User: A tryptophan sits in a loop of my target, a DUF2808 domain-containing protein from Okeania, with several tyrosines sharing the site. I have a minibinder with two helices facing it.

Target: MKKFALITTLLITSSLIIYPKEVLSQNAPTYVPGYWQPEAQAADSKQPIILKILNQTGKALNYNLIPEVERILPAGRSKNIRVDLQSIPDGYGTVNIYNHSLLTYEYSAEGNTVTVRVKPGSEATDHKSVYISPTGRVYSF

Starting binder: SKKNELKFKLRDSFIRIFYKTFKKEAKEAGGSLTEEELDNLVSKAMNPVSKIIDELVDKIFSQ

Folding the sequences together gives this model.
């Protein structure tokens, strides 16, 4: 507990350097030194967020909004996942999107629709999940 | 792959720990955090943690 209290005090003191709202409102990736960089931003995290998955890998994908049952998205198809953060007990969401190959995620956002284009990737770009924070910031895992 | 699965599980675990810990410490200090303040703190904490996770897991699976 003392270790986390000291870490938290240091982090709170240094958190005055936060994401500018203007940068996040553009829904484009922005470099903020020292912070985990979101890939996109949903416009209003108090309303349902639509995560649109575009499967551009040429293979099937497995996907689910944790803890829902895993499903298959065939090659060349898309699927809309409704992520209602107000209905999730922890207030954030995780969506698995993966198969046995290396994958790259490319994002765009418009309003509360966040599109993830899933393409063939490399070890450097490989991802398996999408994290959506309580304020609608979207990150790749 | 088992490497990437381990990276995911570790990141998920730390996110849960950070949200829980920051909420608790703010309450114990007599205040509260807005959702934006909390997200900024978790994002700040996760930046070095995510790098450490990558380095550690890559090393474990390198041999």
């Amino acid at each position: 507990m003392k270790k986390f209290a000291l870490i938290t005090t240091l982090l709170i003191t240094s958190s005055l350097i936060i994401y500018p709202k203007e940068v996040l409102s553009q829904n484009a990736p922005t470099y903020v030194p020292g912070y985990w960089q979101p890939e996109a931003q949903a416009a209003d995290s108090k309303q349902p967020i639509i995560l649109k998955i575009l499967n551009q890998t040429g293979k099937a994908l497995n996907y689910n909004l944790i803890p829902e049952v895993e499903r298959i998205l065939p090659a060349g198809r898309s699927k809309n996942i409704r992520v209602d953060l107000q209905s999730i007990p922890d207030g954030y969401g995780t969506v698995n999107i993966y198969n046995h190959s290396l994958l790259t995620y490319e994002y765009s956002a418009e309003g509360n629709t966040v599109t993830v284009r899933v393409k063939p990737g490399s070890e450097a770009t490989d991802h398996k999940s999408v994290y959506i924070s309580p304020t609608g910031r979207v990150y790749s895992f | 792959s088992k490497k990437n699965e381990l990276k995911f599980k570790l990141r998920d675990s730390f996110i849960r720990i950070f949200y829980k810990t920051f909420k608790k410490e703010a309450k114990e200090a007599g205040g509260s955090l807005t959702e934006e303040e909390l997200d900024n703190l978790v994002s700040k904490a996760m930046n070095p943690v995510s790098k450490i996770i990558d380095e550690l897991v890559d090393k474990i699976f390198s041999q």

What would you expect mutating binder Tyr19 to Lys to do to binding?

Reply: Probably weaken it. All the structures and binding effects here come from computation, not measurement. Tyr19, on the first helix, lies against target Tyr92 and Pro134 and hydrogen-bonds to target Tyr131. The mutant has no reliable placement, but a charged chain plausibly suits these rings poorly.

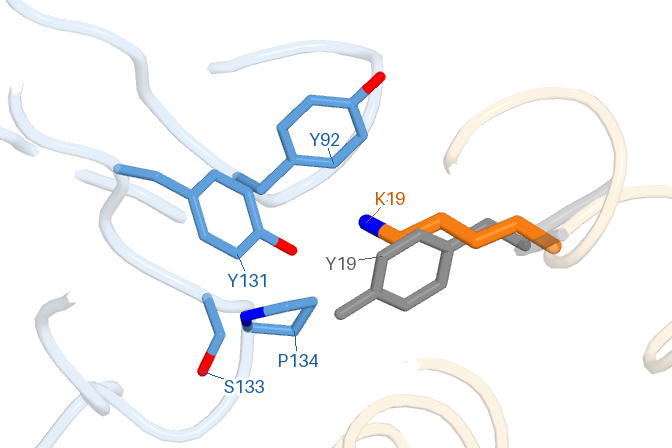
Tyr19 to Lys near target Tyr92, Tyr131 and Pro134, with the old side chain gray, the new one orange and target residues blue. Dashes in these pictures mark polar contacts in a single prediction; the description keeps to bonds found in a majority of the models.

User: Do Phe8 to Ile, Asp39 to Val and Lys44 to Glu together leave binding unchanged?

Reply: No, predicted binding falls sharply, and the docking becomes uncertain. Phe8 normally covers target Ile66, Thr94, Ser129 and Phe141. On the second helix, Asp39 hydrogen-bonds to target Ser133 and Thr135, which valine's side chain cannot do, and Lys44 rests against target Leu11 and Tyr35. Any of these changes could be responsible.

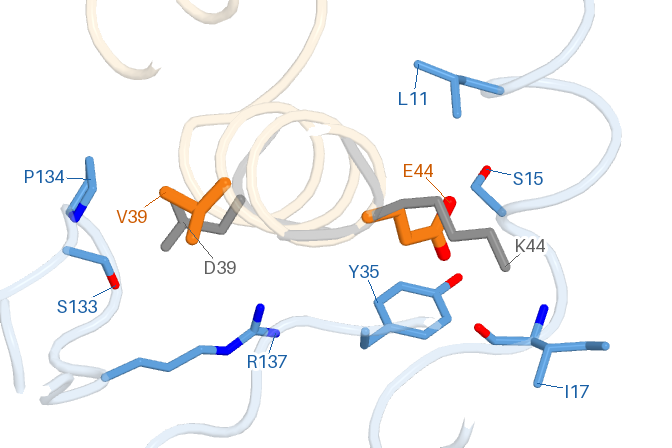
Asp39 to Val and Lys44 to Glu, with target Leu11, Tyr35, Ser133 and Arg137.

User: I only have budget for improvements. Does Glu35 to Gln with Met46 to Lys qualify?

Reply: It doesn't; modelled binding is much weaker. Glu35 forms a salt bridge with target Lys46, while the binder's Met46 touches target Trp36. The mutant cannot be placed with confidence. Neutralizing the ion pair or putting a charge beside the tryptophan could each be costly.

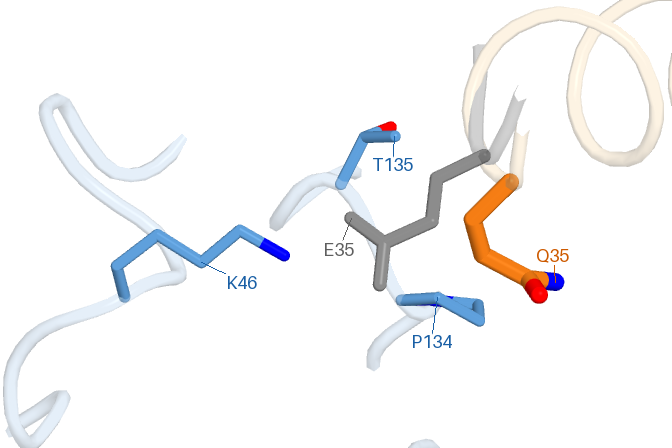
Glu35 to Gln, with target Lys46, Pro134 and Thr135.

User: Does Asp12 to Gln reduce affinity?

Reply: No, it raises the predicted affinity. Asp12, on the first helix, only grazes target Thr94 and Phe141. Glutamine settles against both and hydrogen-bonds to target Asn96, so a longer, neutral side chain seems to fit this strand surface better. Although binder Arg16 loses its salt bridge to target Asp90, this mutant becomes the current lead.

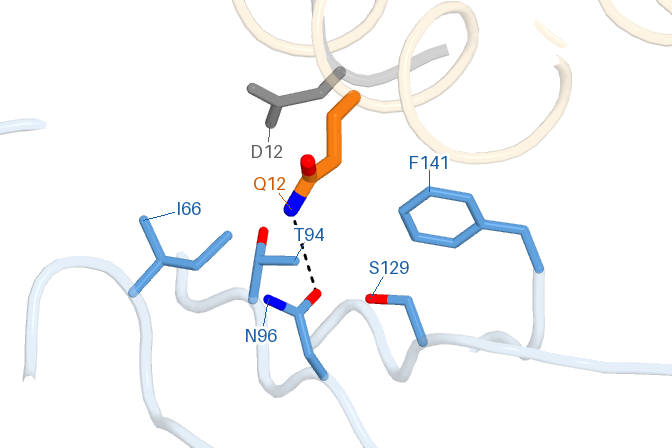
Asp12 to Gln, with target Thr94, Asn96 and Phe141.

User: What should I expect from Glu25 to Asn, Glu37 to Lys and Asp39 to Lys?

Reply: Probably far weaker binding than the current lead's. Glu25 only skims the target's N-terminal helix, and Glu37 touches target Leu16. Asp39 has its hydrogen bonds and, in this lead, a salt bridge to target Arg137. Lysine there might be repelled, though without a dependable model of the complex that remains a guess.

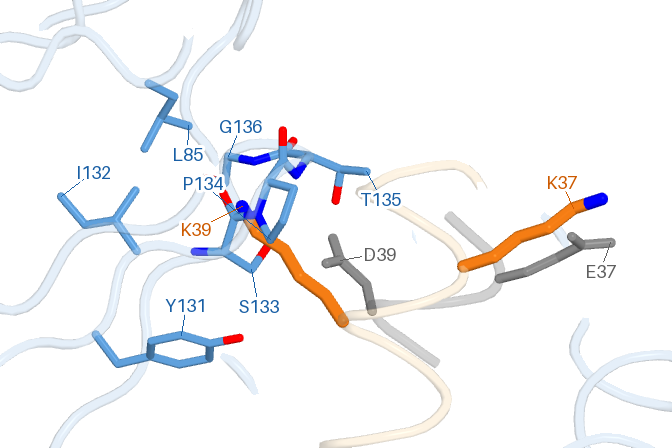
Asp39 to Lys and Glu37 to Lys, with target Ser133, Pro134 and Thr135.

User: Is binding unchanged by Val42 to Glu?

Reply: No, computed binding goes down. Val42, on the second helix, hardly reaches target Tyr131, whereas glutamate contacts it and forms a hydrogen bond. However, the binder moves and its Leu41 loses target Ile12. The new bond may not repay the cost of partly burying a charge.

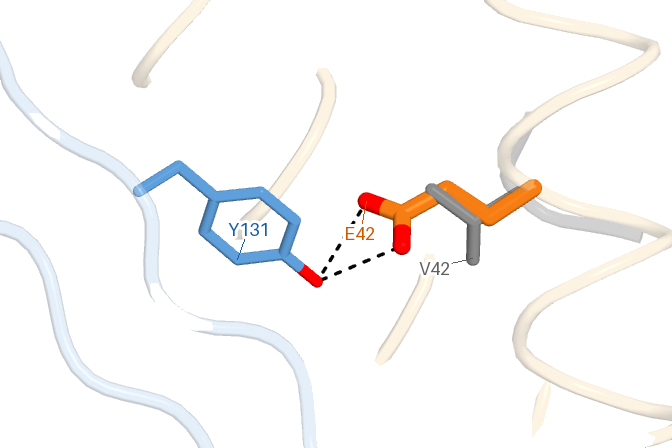
Val42 to Glu beside target Tyr131.

User: Is Leu41 to Ile with Lys44 to Met worth my budget?

Reply: No, binding is predicted to drop. Leu41 lies against target Leu11 and Ile12, but isoleucine merely brushes target Leu24 as the binder repositions. Residue 44 trades target Tyr35 for target Tyr19. Both replacements are hydrophobic, which alone does not preserve the fit.

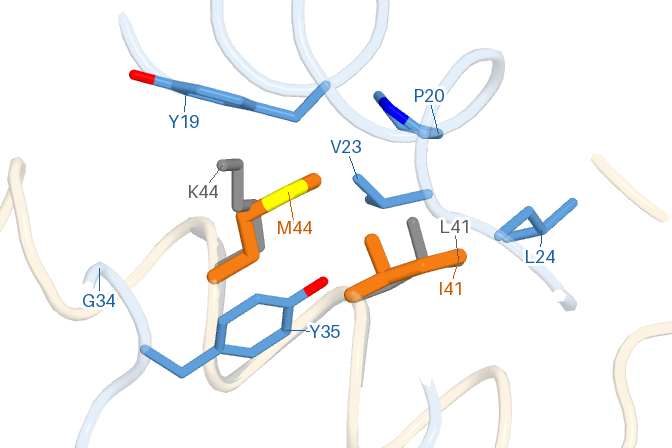
Lys44 to Met and Leu41 to Ile, with target Tyr19, Leu24 and Tyr35.

User: Does Asp39 to Leu on its own reduce affinity?

Reply: Yes, greatly, according to the prediction. Leucine is close to aspartate in size, but its side chain can neither hydrogen-bond to target Ser133 and Thr135 nor pair with target Arg137, and no convincing complex emerges. This single mutation suggests that the polar network at position 39 anchors the binder.

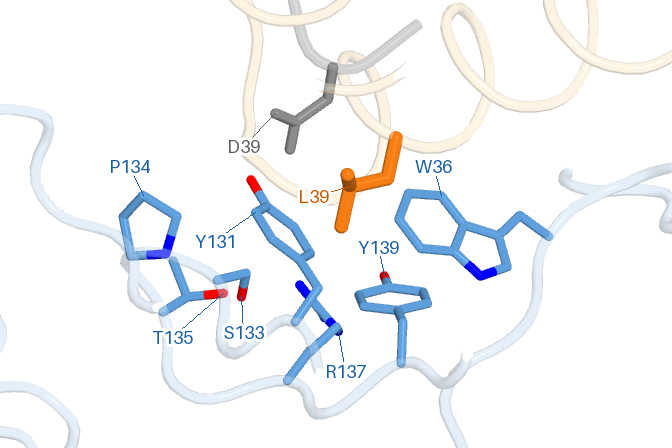
Asp39 to Leu, with target Ser133, Thr135 and Arg137.

User: How would Ile15 to Lys, Glu25 to Ile and Asn47 to Ile affect binding?

Reply: They would probably weaken it considerably. Ile15 nestles among target Trp36, Tyr92, Tyr131 and Phe141, Asn47 lies along target Gly34 and Tyr35, and Glu25 is peripheral. A charge in that aromatic cluster is the likeliest problem, but the mutations come together and the mutant's position is unresolved.

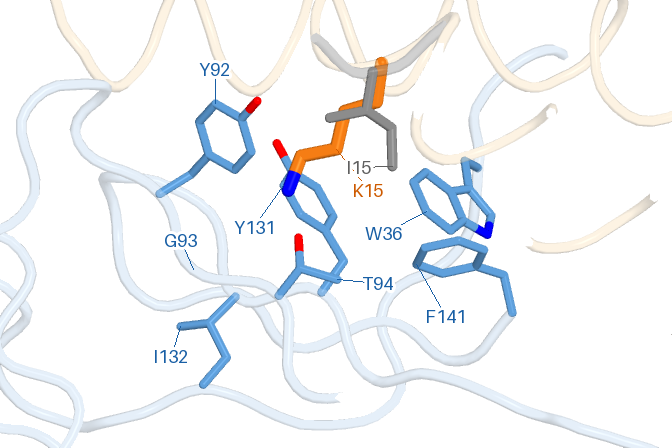
Ile15 to Lys among target Trp36, Tyr92, Tyr131 and Phe141.

User: Does Phe22 to Pro with Lys44 to Glu leave binding as it is?

Reply: No, modelled binding declines. Residue 22 moves from target Leu11 to target Tyr19, and residue 44 leaves target Tyr35 without finding a lasting partner. Binder Ser43 also loses its backbone-to-backbone hydrogen bond with target Trp36. Proline may distort the first helix, though its effect is not isolated.

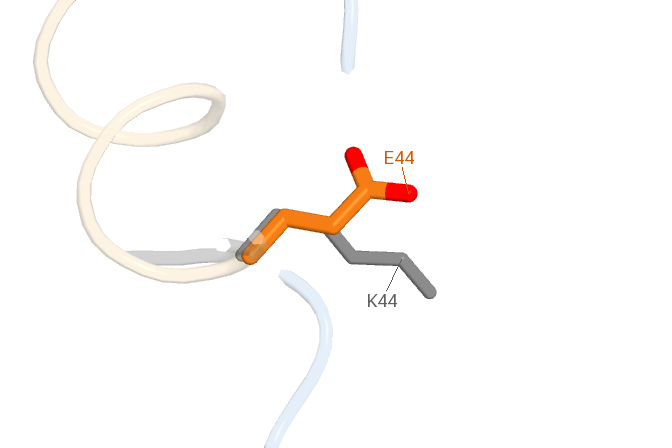
Lys44 to Glu, with no target residue near enough to draw.

User: Does Tyr19 to Met with Glu25 to Tyr qualify as an improvement?

Reply: It qualifies; predicted binding goes up. Methionine keeps the contacts with target Tyr92 and Pro134, perhaps because it is uncharged and hydrophobic, but gives up the hydrogen bond to target Tyr131. Tyr25 makes no persistent contact. The binder resettles, bringing its Asn47 against target Trp36 and the backbone of target Tyr35. The mutated residues' own contacts don't explain the gain, but both mutations enter the current lead.

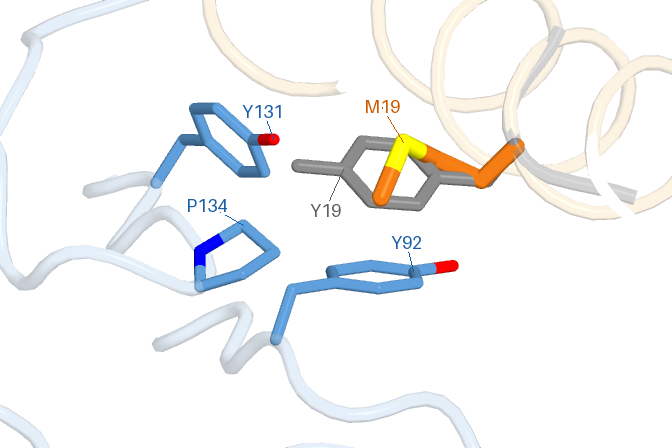
Tyr19 to Met, with target Tyr92, Tyr131 and Pro134.

User: Does Arg16 to Phe with Asp39 to Met lower affinity?

Reply: Yes, computed affinity is far lower. Arg16 only grazes target Tyr92 in this lead, and phenylalanine finds no stable contact. Met39 abandons target Ser133 and Thr135 for target Tyr92, Tyr139 and Phe141. Binder Glu35 takes over hydrogen bonds to Ser133 and Thr135 as the binder slides, apparently without making up for the lost anchor.

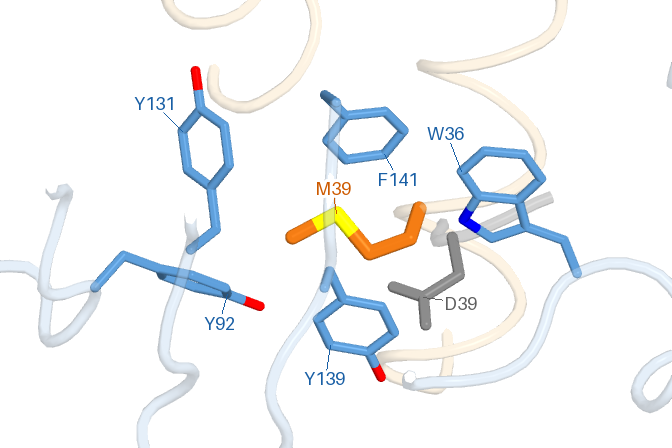
Asp39 to Met, with target Tyr92, Tyr139 and Phe141.

User: What do you expect from Arg11 to Phe, Met19 to Tyr and Ser43 to Glu?

Reply: Probably much stronger binding. Arg11 touches only target Phe141, whereas phenylalanine also reaches target Trp36. The restored Tyr19 lies against target Asp90, Gly91 and Pro134 and regains its hydrogen bond to target Tyr131. Ser43 bonds to the backbone of target Trp36; glutamate instead rests against that residue, hydrogen-bonds to target Tyr139 and forms a salt bridge with target Arg137. Each looks complementary, so none can take sole credit. This is now the current lead.

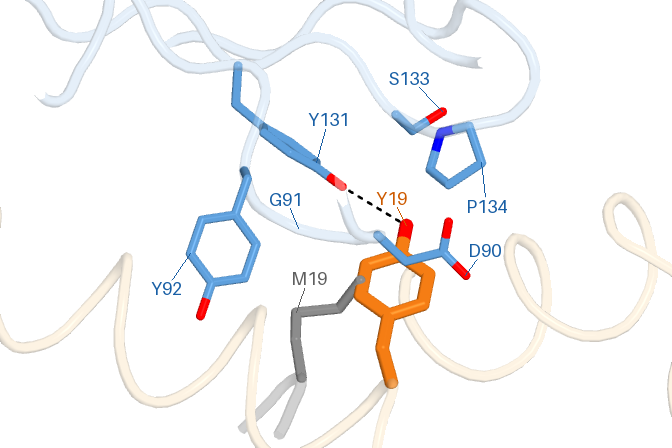
Met19 to Tyr, with target Asp90, Gly91, Tyr131 and Pro134.

User: Do Phe11 to Asn, Tyr19 to Arg and Asp39 to Glu leave binding unchanged?

Reply: No, predicted binding drops steeply. Asn11 keeps target Phe141 but loses target Trp36, and Arg19 touches only target Tyr92, with no bond to target Tyr131. Glu39 preserves the aspartate's hydrogen bonds and adds a salt bridge to target Arg137. That points toward the missing aromatic rings, although glutamate cannot be cleared.

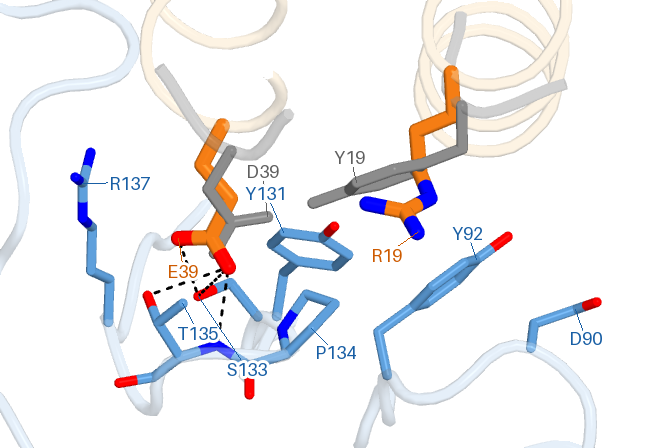
Asp39 to Glu and Tyr19 to Arg, with target Tyr92, Ser133, Thr135 and Arg137.

User: Should my budget go to Phe14 to Ile, Phe22 to Leu and Leu38 to Tyr?

Reply: No, modelled binding is much poorer. Phe14 spans target Leu11 and Ile12, while the smaller isoleucine reaches only Ile12. Residue 22 has no consistent contact either way, and residue 38 loses a faint one with target Asp90. The binder also shifts, separating its Phe11 from target Trp36. Altered packing within the binder might contribute.

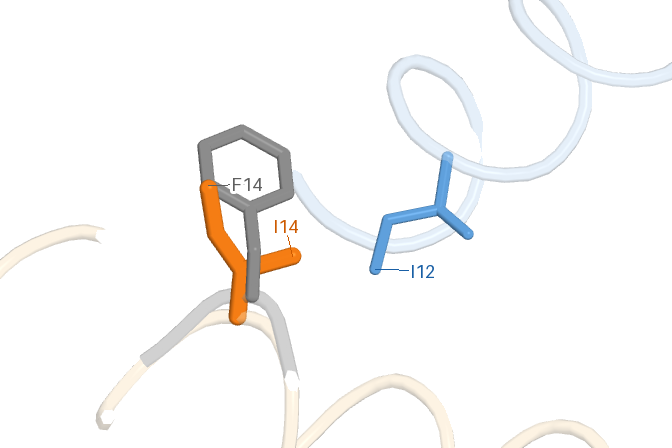
Phe14 to Ile beside target Ile12.

User: Do Phe11 to Tyr, Phe14 to His and Leu56 to Asn reduce affinity?

Reply: Yes, by a large predicted margin. Tyr11 still contacts target Trp36 and Phe141, but His14 leaves target Leu11 and Ile12 for target Ile18. Asn56 loses leucine's slight touch on target Ile7. All three add polarity, which may suit these hydrophobic surfaces poorly.

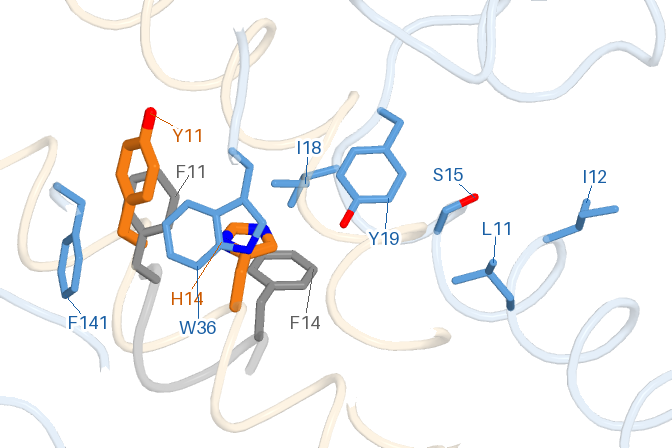
Phe14 to His and Phe11 to Tyr, with target Leu11, Ile12, Trp36 and Phe141.

User: What would Gln12 to Lys, Tyr19 to Lys and Asn47 to Val do?

Reply: Probably weaken binding. Residue 12 exchanges its hydrogen bond to target Thr94 for a salt bridge with target Asp90, which Lys19 scarcely reaches. Val47 touches target Gly34, Tyr35 and Trp36, but loses asparagine's hydrogen bonds to the backbone of target Val32 and Tyr35. Binder Phe8 and Phe11 both come off target Phe141, and the new salt bridge seems insufficient compensation.

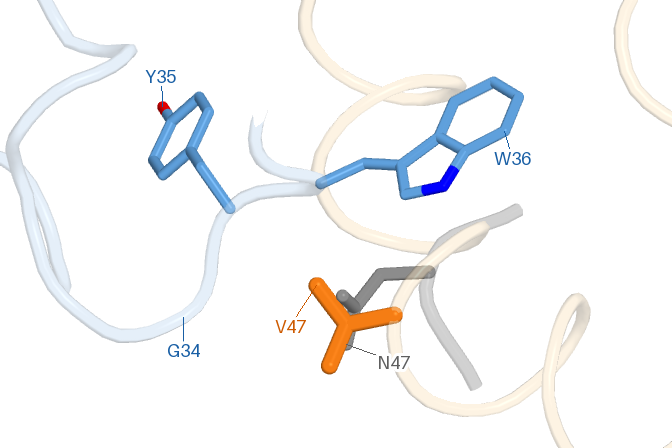
Asn47 to Val, with target Gly34, Tyr35 and Trp36.

User: Which design comes out best, and what does this target want?

Reply: The best carries Arg11 to Phe, Asp12 to Gln, Glu25 to Tyr and Ser43 to Glu, with Tyr19 restored. It is predicted to bind far better than the start, with a confidently modelled interface.

Final binder: SKKNELKFKLFQSFIRIFYKTFKKYAKEAGGSLTEEELDNLVEKAMNPVSKIIDELVDKIFSQ

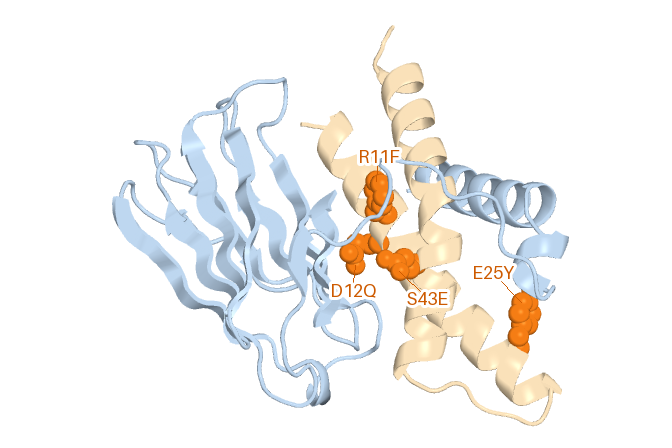
The final complex, with the target pale blue, the binder pale orange and side chains that differ from the start as orange spheres.

The predictions favor hydrophobic binder residues, Phe8, Phe11, Ile15 and Met46, over the patch around target Trp36 and Phe141, and Phe14 against target Leu11 and Ile12. Position 19 suits tyrosine, which bonds to target Tyr131, and appears to tolerate methionine.

Around that patch, they favor Asp39 for target Ser133 and Thr135, Glu43 for target Arg137 and Tyr139, and Glu35 for target Lys46. Neutral amides suit position 12, beside target Thr94, and position 47, along the target loop's backbone.

Single mutations argue against leucine at 39, lysine at 19 and glutamate at 42. Combined mutations suggest, less firmly, avoiding charges at 15 and 46 and smaller or more polar replacements for Phe11 and Phe14.